The target is an RNA polymerase sigma-70 region 2 domain-containing protein from unclassified Gammaproteobacteria, possibly just one domain of it.

Target sequence: MQKQYQQAITQYRQRVFSFANYSLRAREDAEDITQDVFIKLWQNWQRLDHSKLNAWLMRVAHNAVVR

Starting nanobody, numbered sequentially along the chain: QVQLVESGGGSVQPGGSLRLSCVVSGYTISNLASGWFRQVPGKGLEWVSGISGRSGRTYYADSVKGRFTISQDNAKNTVYLQMNSLKPEDTAMYYCAAIDVLNFSYPGEMYWGKGTQVTVSS

Backbone model:
Amino acid sequence: MQKQYQQAITQYRQRVFSFANYSLRAREDAEDITQDVFIKLWQNWQRLDHSKLNAWLMRVAHNAVVR
Amino acid sequence: QVQLVESGGGSVQPGGSLRLSCVVSGYTISNLASGWFRQVPGKGLEWVSGISGRSGRTYYADSVKGRFTISQDNAKNTVYLQMNSLKPEDTAMYYCAAIDVLNFSYPGEMYWGKGTQVTVSS
Repeated sequence: MQKQYQQAITQYRQRVFSFANYSLRAREDAEDITQDVFIKLWQNWQRLDHSKLNAWLMRVAHNAVVR
Repeated sequence: QVQLVESGGGSVQPGGSLRLSCVVSGYTISNLASGWFRQVPGKGLEWVSGISGRSGRTYYADSVKGRFTISQDNAKNTVYLQMNSLKPEDTAMYYCAAIDVLNFSYPGEMYWGKGTQVTVSS
């Protein structure tokens, strides 16, 4: 059971969406980015420093937006 | 009451193929990020593959790239994992998982199936 991952979703998903939506002014693209960011969190969960999730998530979101 | 039900597991010889299915009820898979995890007895849970329900973008663990393909069929609300060139080390219980990161009106939840066994042996 990955309760810490579920807490990360609740805590950070709106922040990720709001950043992407503000940056792109395109809700559908921001929704896509938000899903992609949290799949990348799945992929990297075991190697990440979980005390720094916010910084990591926002870096991934930023990189997705500037593409 | 979201439910995920896996099927398609079984026994196969090395080099063989299997296709796993995960039928989702209670949520539309286009609103979910979905994926597959696996567990060998006595070991931790390993992420295998993921798919973004809206964009269809796919992601793979390095150990399965080029051999496994995740896909979804929105009309059947079903996520698939096509597993080709299977190896003995792919033997595990495979779990479907899903998350809803877009519906801010509800707590973030991670949904799991009960698993389907894949056994690759001579």

All structures and outcomes here reflect how a computer model sees the interface, and none comes from an experiment.

The first mutant, T28S, trims a CDR1 threonine that has no steady contact with the target. It is predicted to be neutral, and the starting design remains the running best. Serine makes no steady contact either, so the lost methyl group probably has little to do.

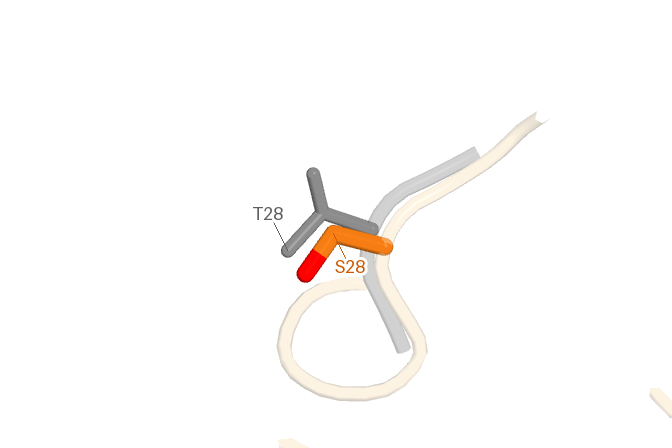
T28S, with no target residue near enough to draw; close-ups show old side chains in gray, new ones in orange and target residues in blue. In every panel, a dashed line is a polar contact in that particular model; a bond that most other predictions lack is treated as absent in the text.

In N31E+S55N+Y59F, CDR1's N31 grazes the target's Q35, while in CDR2, S55 rests on target D32 and Y59 lies against D36, I39 and K40, hydrogen-bonding to D36. The mutant ranks worse. E31 gains a backbone hydrogen bond to Q35 and N55 bonds to D36, but F59 lacks the hydroxyl that bonded there, and the binder's R54 loses its salt bridge to D32. Either loss could matter.

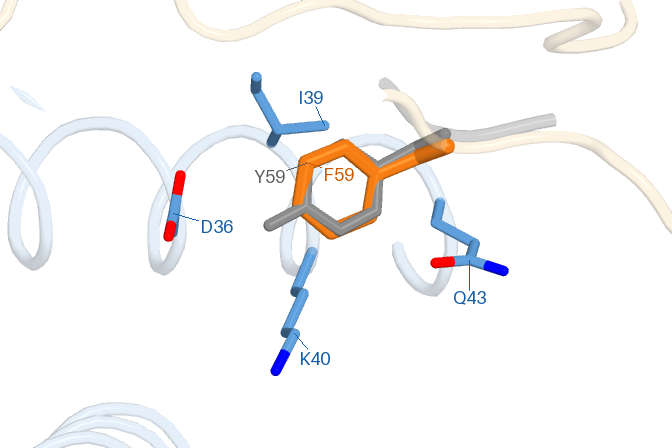
Y59F with target D36, I39, K40 and Q43.

N103G removes the side chain of a CDR3 residue whose backbone hydrogen-bonds to target R13. The modelled interaction gets weaker. That bond survives, but the binder's G108 loses its backbone bond to T10, and R54 comes off Q35. Asparagine may help hold the loop in a shape that flexible glycine supports less well.

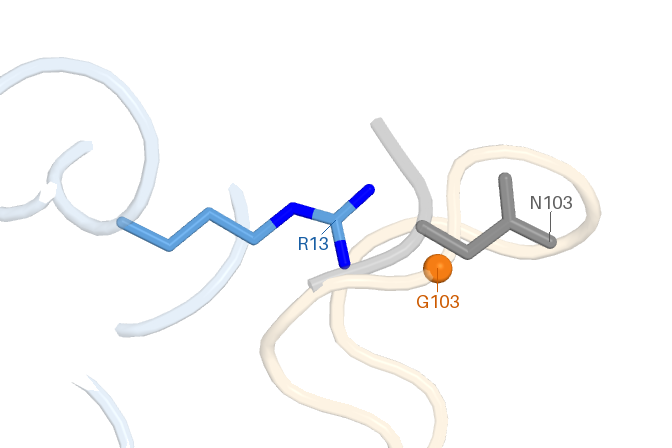
N103G with target R13.

I51Y+N103W+P107Q replaces the same asparagine, a CDR2 isoleucine that brushes target I39, and a CDR3 proline in faint contact with T10 and R13. It underperforms in silico. Y51 remains marginal, Q107 bonds to T10 through its backbone, and W103 lies against R13, Q14 and F17. However, binder positions 100 and 103 both lose backbone bonds to R13, which the added packing may not repay.

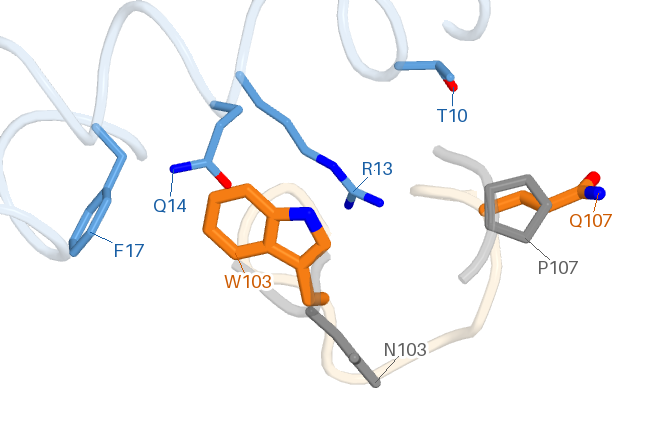
N103W and P107Q with target T10, R13, Q14 and F17.

A33R puts a long, charged side chain in place of a CDR1 alanine that sits against target I39. It is predicted to be strongly deleterious. The model cannot place this mutant on the target with confidence, perhaps because arginine has no room in so close a contact.

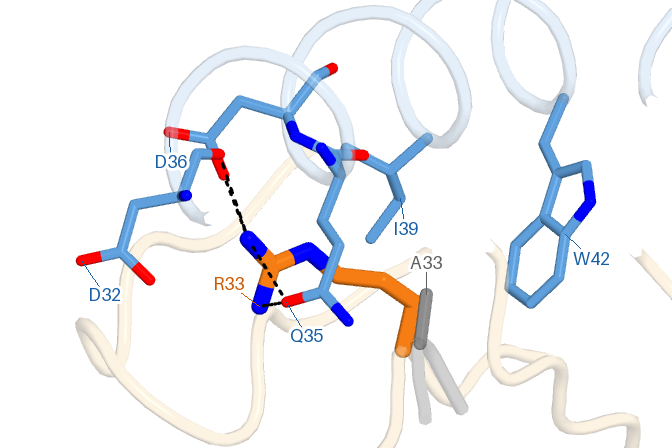
A33R with target D32, Q35, D36, I39 and W42.

G35H adds a ring at the end of CDR1, where glycine only skims target W42. The mutant ranks better and becomes the running best. H35 packs against I39 and W42, apparently filling space that glycine left empty. The binder's Y59 and Y60 also gain contacts with target Q43, although R54 lets go of Q35.

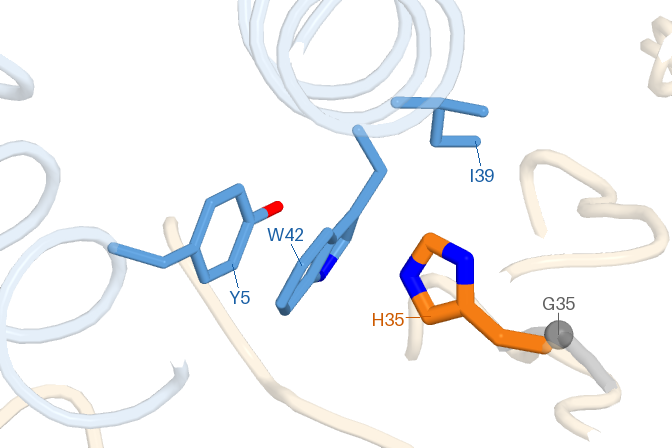
G35H with target Y5, I39 and W42.

M110H changes a CDR3 methionine that, in the running best, only lightly touches target Y5, Q6 and W42. The modelled interaction gets stronger, and the mutation is carried forward. H110 nestles against Y5 and W42 and hydrogen-bonds to W42. A flat ring with polar nitrogens seems to suit this aromatic patch better than a flexible chain.

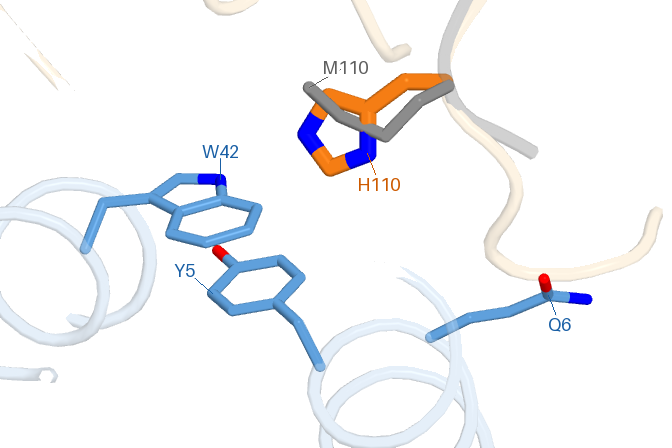
M110H with target Y5, Q6 and W42.

S55K+Y106S+P107G alters the serine resting on target D32, a CDR3 tyrosine whose backbone bonds to R13, and the proline near T10 and R13. It outperforms in silico, so all three mutations join the running best. S106 keeps the backbone bond to R13 and adds one from its side chain, G107 bonds to Q6 through its backbone, and K55 stays against D32. The loop may settle closer to the helix, and lysine suits an acidic neighborhood, but the credit cannot be divided.

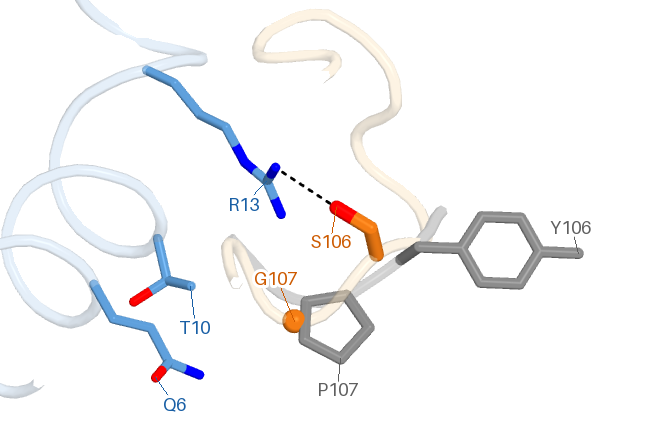
Y106S and P107G with target Q6, T10 and R13.

N103R returns to the asparagine whose backbone bonds to target R13. This mutant ranks far worse. R103 holds no steady contact, and more distant contacts go too, including binder H35 against target W42. As with glycine, removing asparagine may unsettle the loop, and a positive charge near R13 could add to the cost.

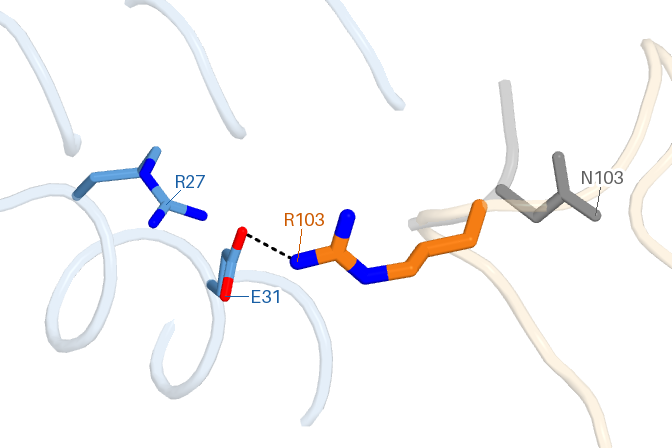
N103R with target R27 and E31.

A33P replaces the alanine that now touches target Q35 as well as I39. It is predicted to be harmful. Proline keeps both contacts, but the neighboring L32 loses its backbone bond to Q35, and H35 leaves W42. Its rigid ring may distort CDR1 at a site that seems to have little room for change.

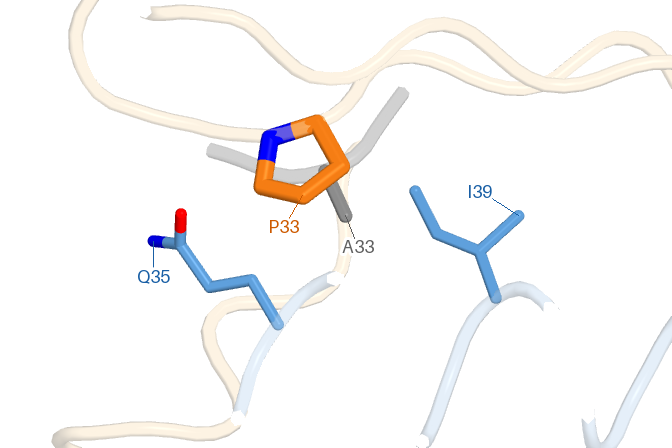
A33P with target Q35 and I39.

G50K introduces lysine at a CDR2 glycine just within reach of target I39. The mutant underperforms badly in silico, and no reliable complex emerges. A long, charged side chain probably cannot fit between the nanobody and this hydrophobic part of the helix.

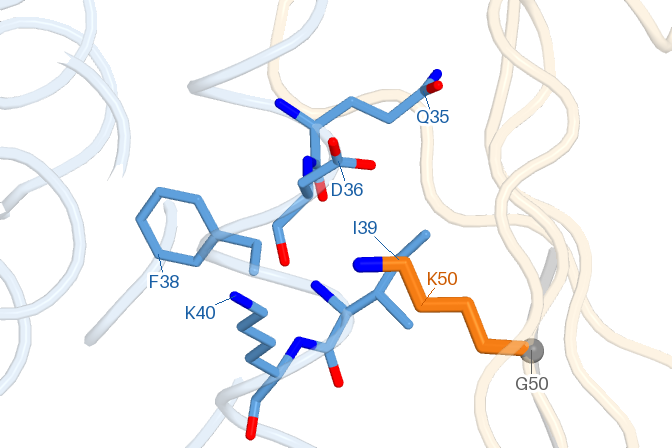
G50K laid onto the earlier design's pose, with target Q35, D36, F38, I39 and K40.

L102P+S106G+G107S changes three CDR3 residues: L102 leans on target E31 and T34, S106 bonds to R13, and G107 bonds to Q6. The modelled interaction gets much weaker. P102 touches R13 instead, while G106 and S107 keep only glancing contacts. With the leucine's packing and these hydrogen bonds gone together, the loop probably loses much of its hold.

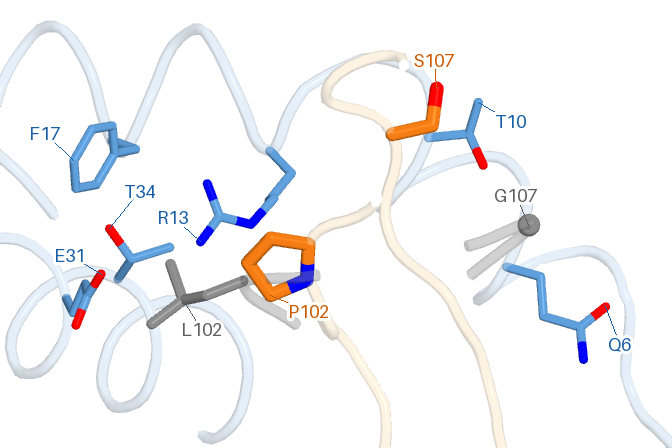
L102P and G107S with target Q6, T10, R13, F17, E31 and T34.

I51Y now appears alone, replacing the isoleucine that brushes target I39. It ranks worse. Tyrosine touches I39 just as lightly, while the binder's S52 and R54 rearrange their contacts. The contacts do not explain the result, though the larger ring may disturb the nanobody's own packing.

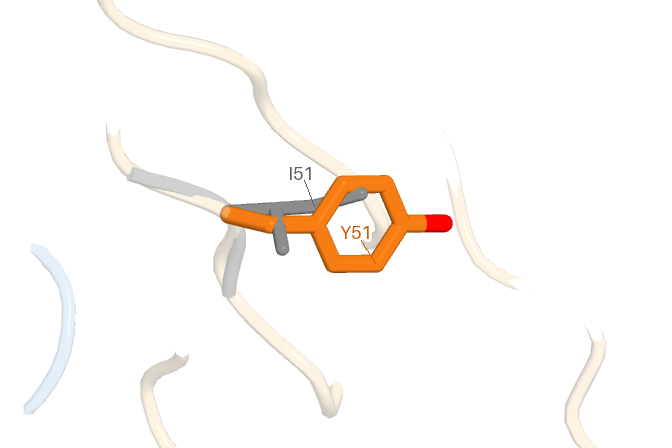
I51Y, with no target residue near enough to draw.

S52R lengthens a CDR2 serine that rests on target Q35. It is predicted to be harmless, with no clear benefit, and is not kept. R52 lies along D32, Q35 and D36 and forms a salt bridge with D36, but the binder's L32 and G53 lose their backbone bonds to Q35. The gains and losses appear to cancel.

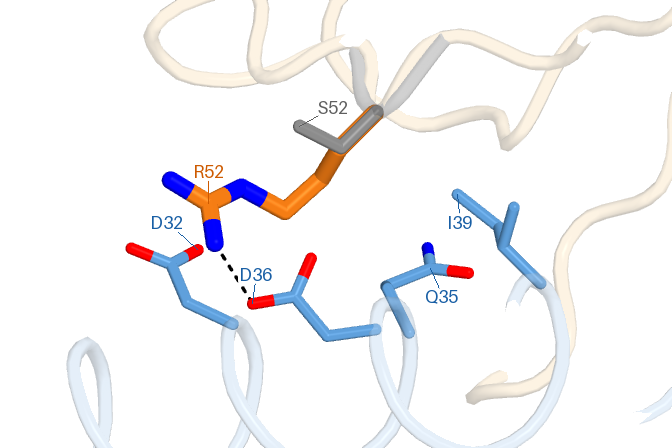
S52R with target D32, Q35, D36 and I39.

F104Y adds a hydroxyl to a CDR3 ring that contacts target R13, Q14 and F17, at a position whose backbone bonds to R13. The mutant ranks about level with the running best, which stands. Y104 loses that bond and the F17 contact but still covers R13 and Q14, which may be enough.

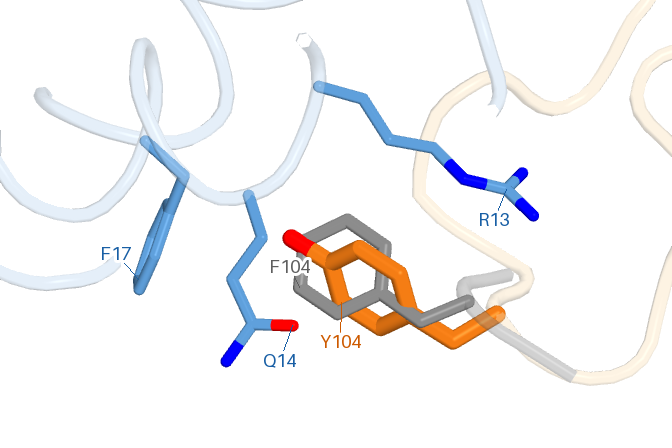
F104Y with target R13, Q14 and F17.

E109D shortens a CDR3 glutamate that touches and hydrogen-bonds to target Q6. The modelled interaction is essentially unchanged, and glutamate stays. Aspartate hardly reaches Q6, suggesting that this bond contributes little.

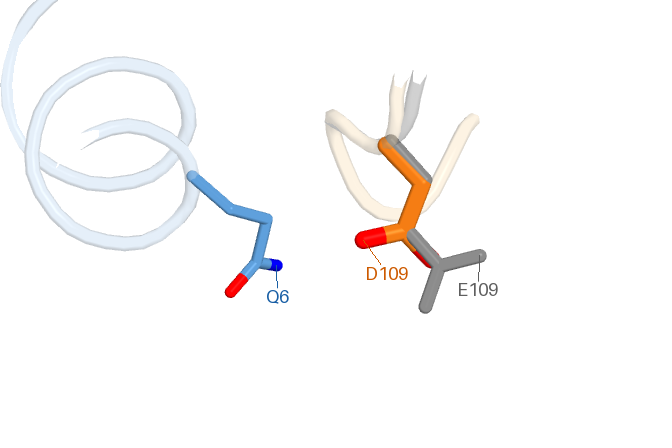
E109D with target Q6.

In L32I+S52M+Y59F, L32 bonds to target Q35 through its backbone, S52 rests on Q35, and Y59 bonds to D36 while spanning D36, I39, K40 and Q43. The combination is predicted to be very harmful, and the model finds no convincing placement for it. Disturbing several contacts along one helix may be too much. Y59F has now appeared in two weaker mutants, but never alone, so its share is uncertain.

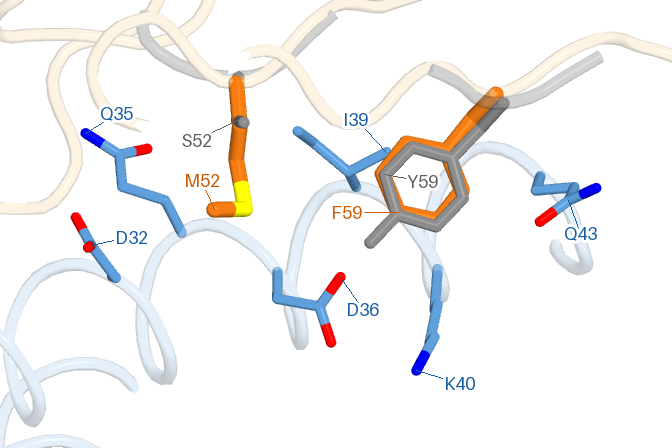
S52M and Y59F with target D32, Q35, D36, I39, K40 and Q43.

L102D puts an acid in place of the leucine lying against target E31 and T34. It ranks far worse. D102 hydrogen-bonds to Q35, but it loses T34 and sits close to the negatively charged E31. Lost hydrophobic packing, shared with the earlier proline, is a likely cause, here compounded by charge repulsion.

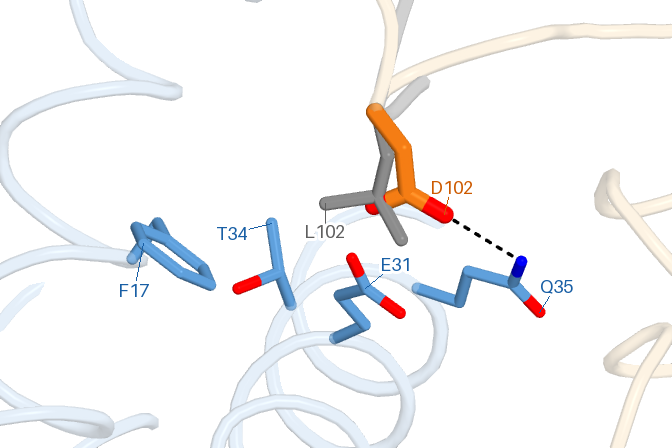
L102D with target F17, E31, T34 and Q35.

F104W+S106Y+H110R enlarges three CDR3 residues: F104 on target R13, Q14 and F17, S106 bonded to R13, and H110 against Y5 and W42. The mutant underperforms by a wide margin in silico. W104 shifts toward Q6, I9 and T10 while keeping R13, Y106 only grazes T10, and R110 rests on Q6. Neither position 110 nor H35 now packs against W42, a plausible cost, though no single mutation can be blamed.

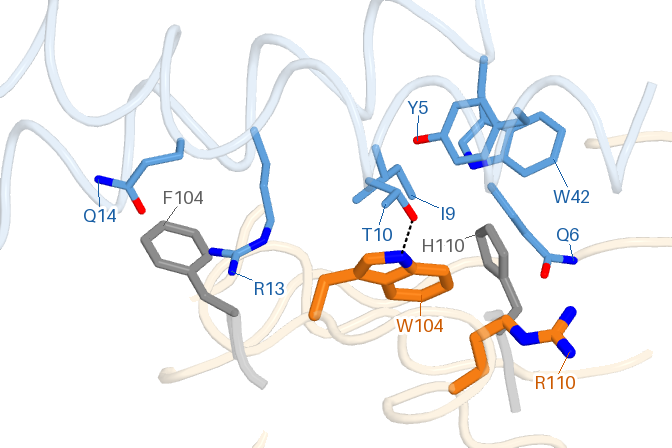
F104W and H110R with target Y5, Q6, I9, T10, R13, Q14 and W42.

The best design overall is G35H+S55K+Y106S+P107G+M110H. It ranks far better than the start, and its interface is predicted with confidence.

Final sequence: QVQLVESGGGSVQPGGSLRLSCVVSGYTISNLASHWFRQVPGKGLEWVSGISGRKGRTYYADSVKGRFTISQDNAKNTVYLQMNSLKPEDTAMYYCAAIDVLNFSSGGEHYWGKGTQVTVSS

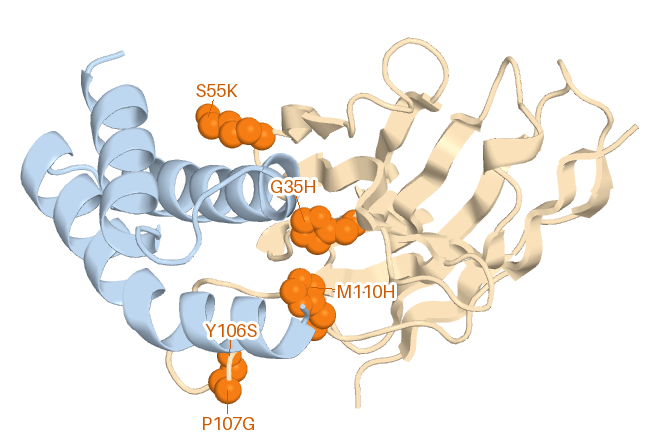
The whole final complex, with the target in pale blue, the binder in pale orange and side chains that differ from the start as orange spheres.

The predictions favor a binder that surrounds the target's W42 with rings. Histidines at binder positions 35 and 110, each helpful on its own, also reach I39 and Y5 respectively, joining framework F37 and W47 around W42. Hydrophobic I99, V101 and L102 cover target I9, F38 and T34. Along the target's first helix, the favored CDR3 has asparagine at 103, phenylalanine or tyrosine at 104, and small S106 and G107, which together supply hydrogen bonds to R13 and Q6.

Facing the target's acidic E31, D32 and D36, the favored CDR2 carries basic R54, K55 and R57 and keeps the hydroxyl of Y59, although another arginine at 52 adds no predicted benefit. Binder positions 28 and 109 tolerate conservative changes. The predictions argue against long, charged side chains at 33 and 50, proline at 33, tyrosine at 51, an acid at 102 and replacing N103.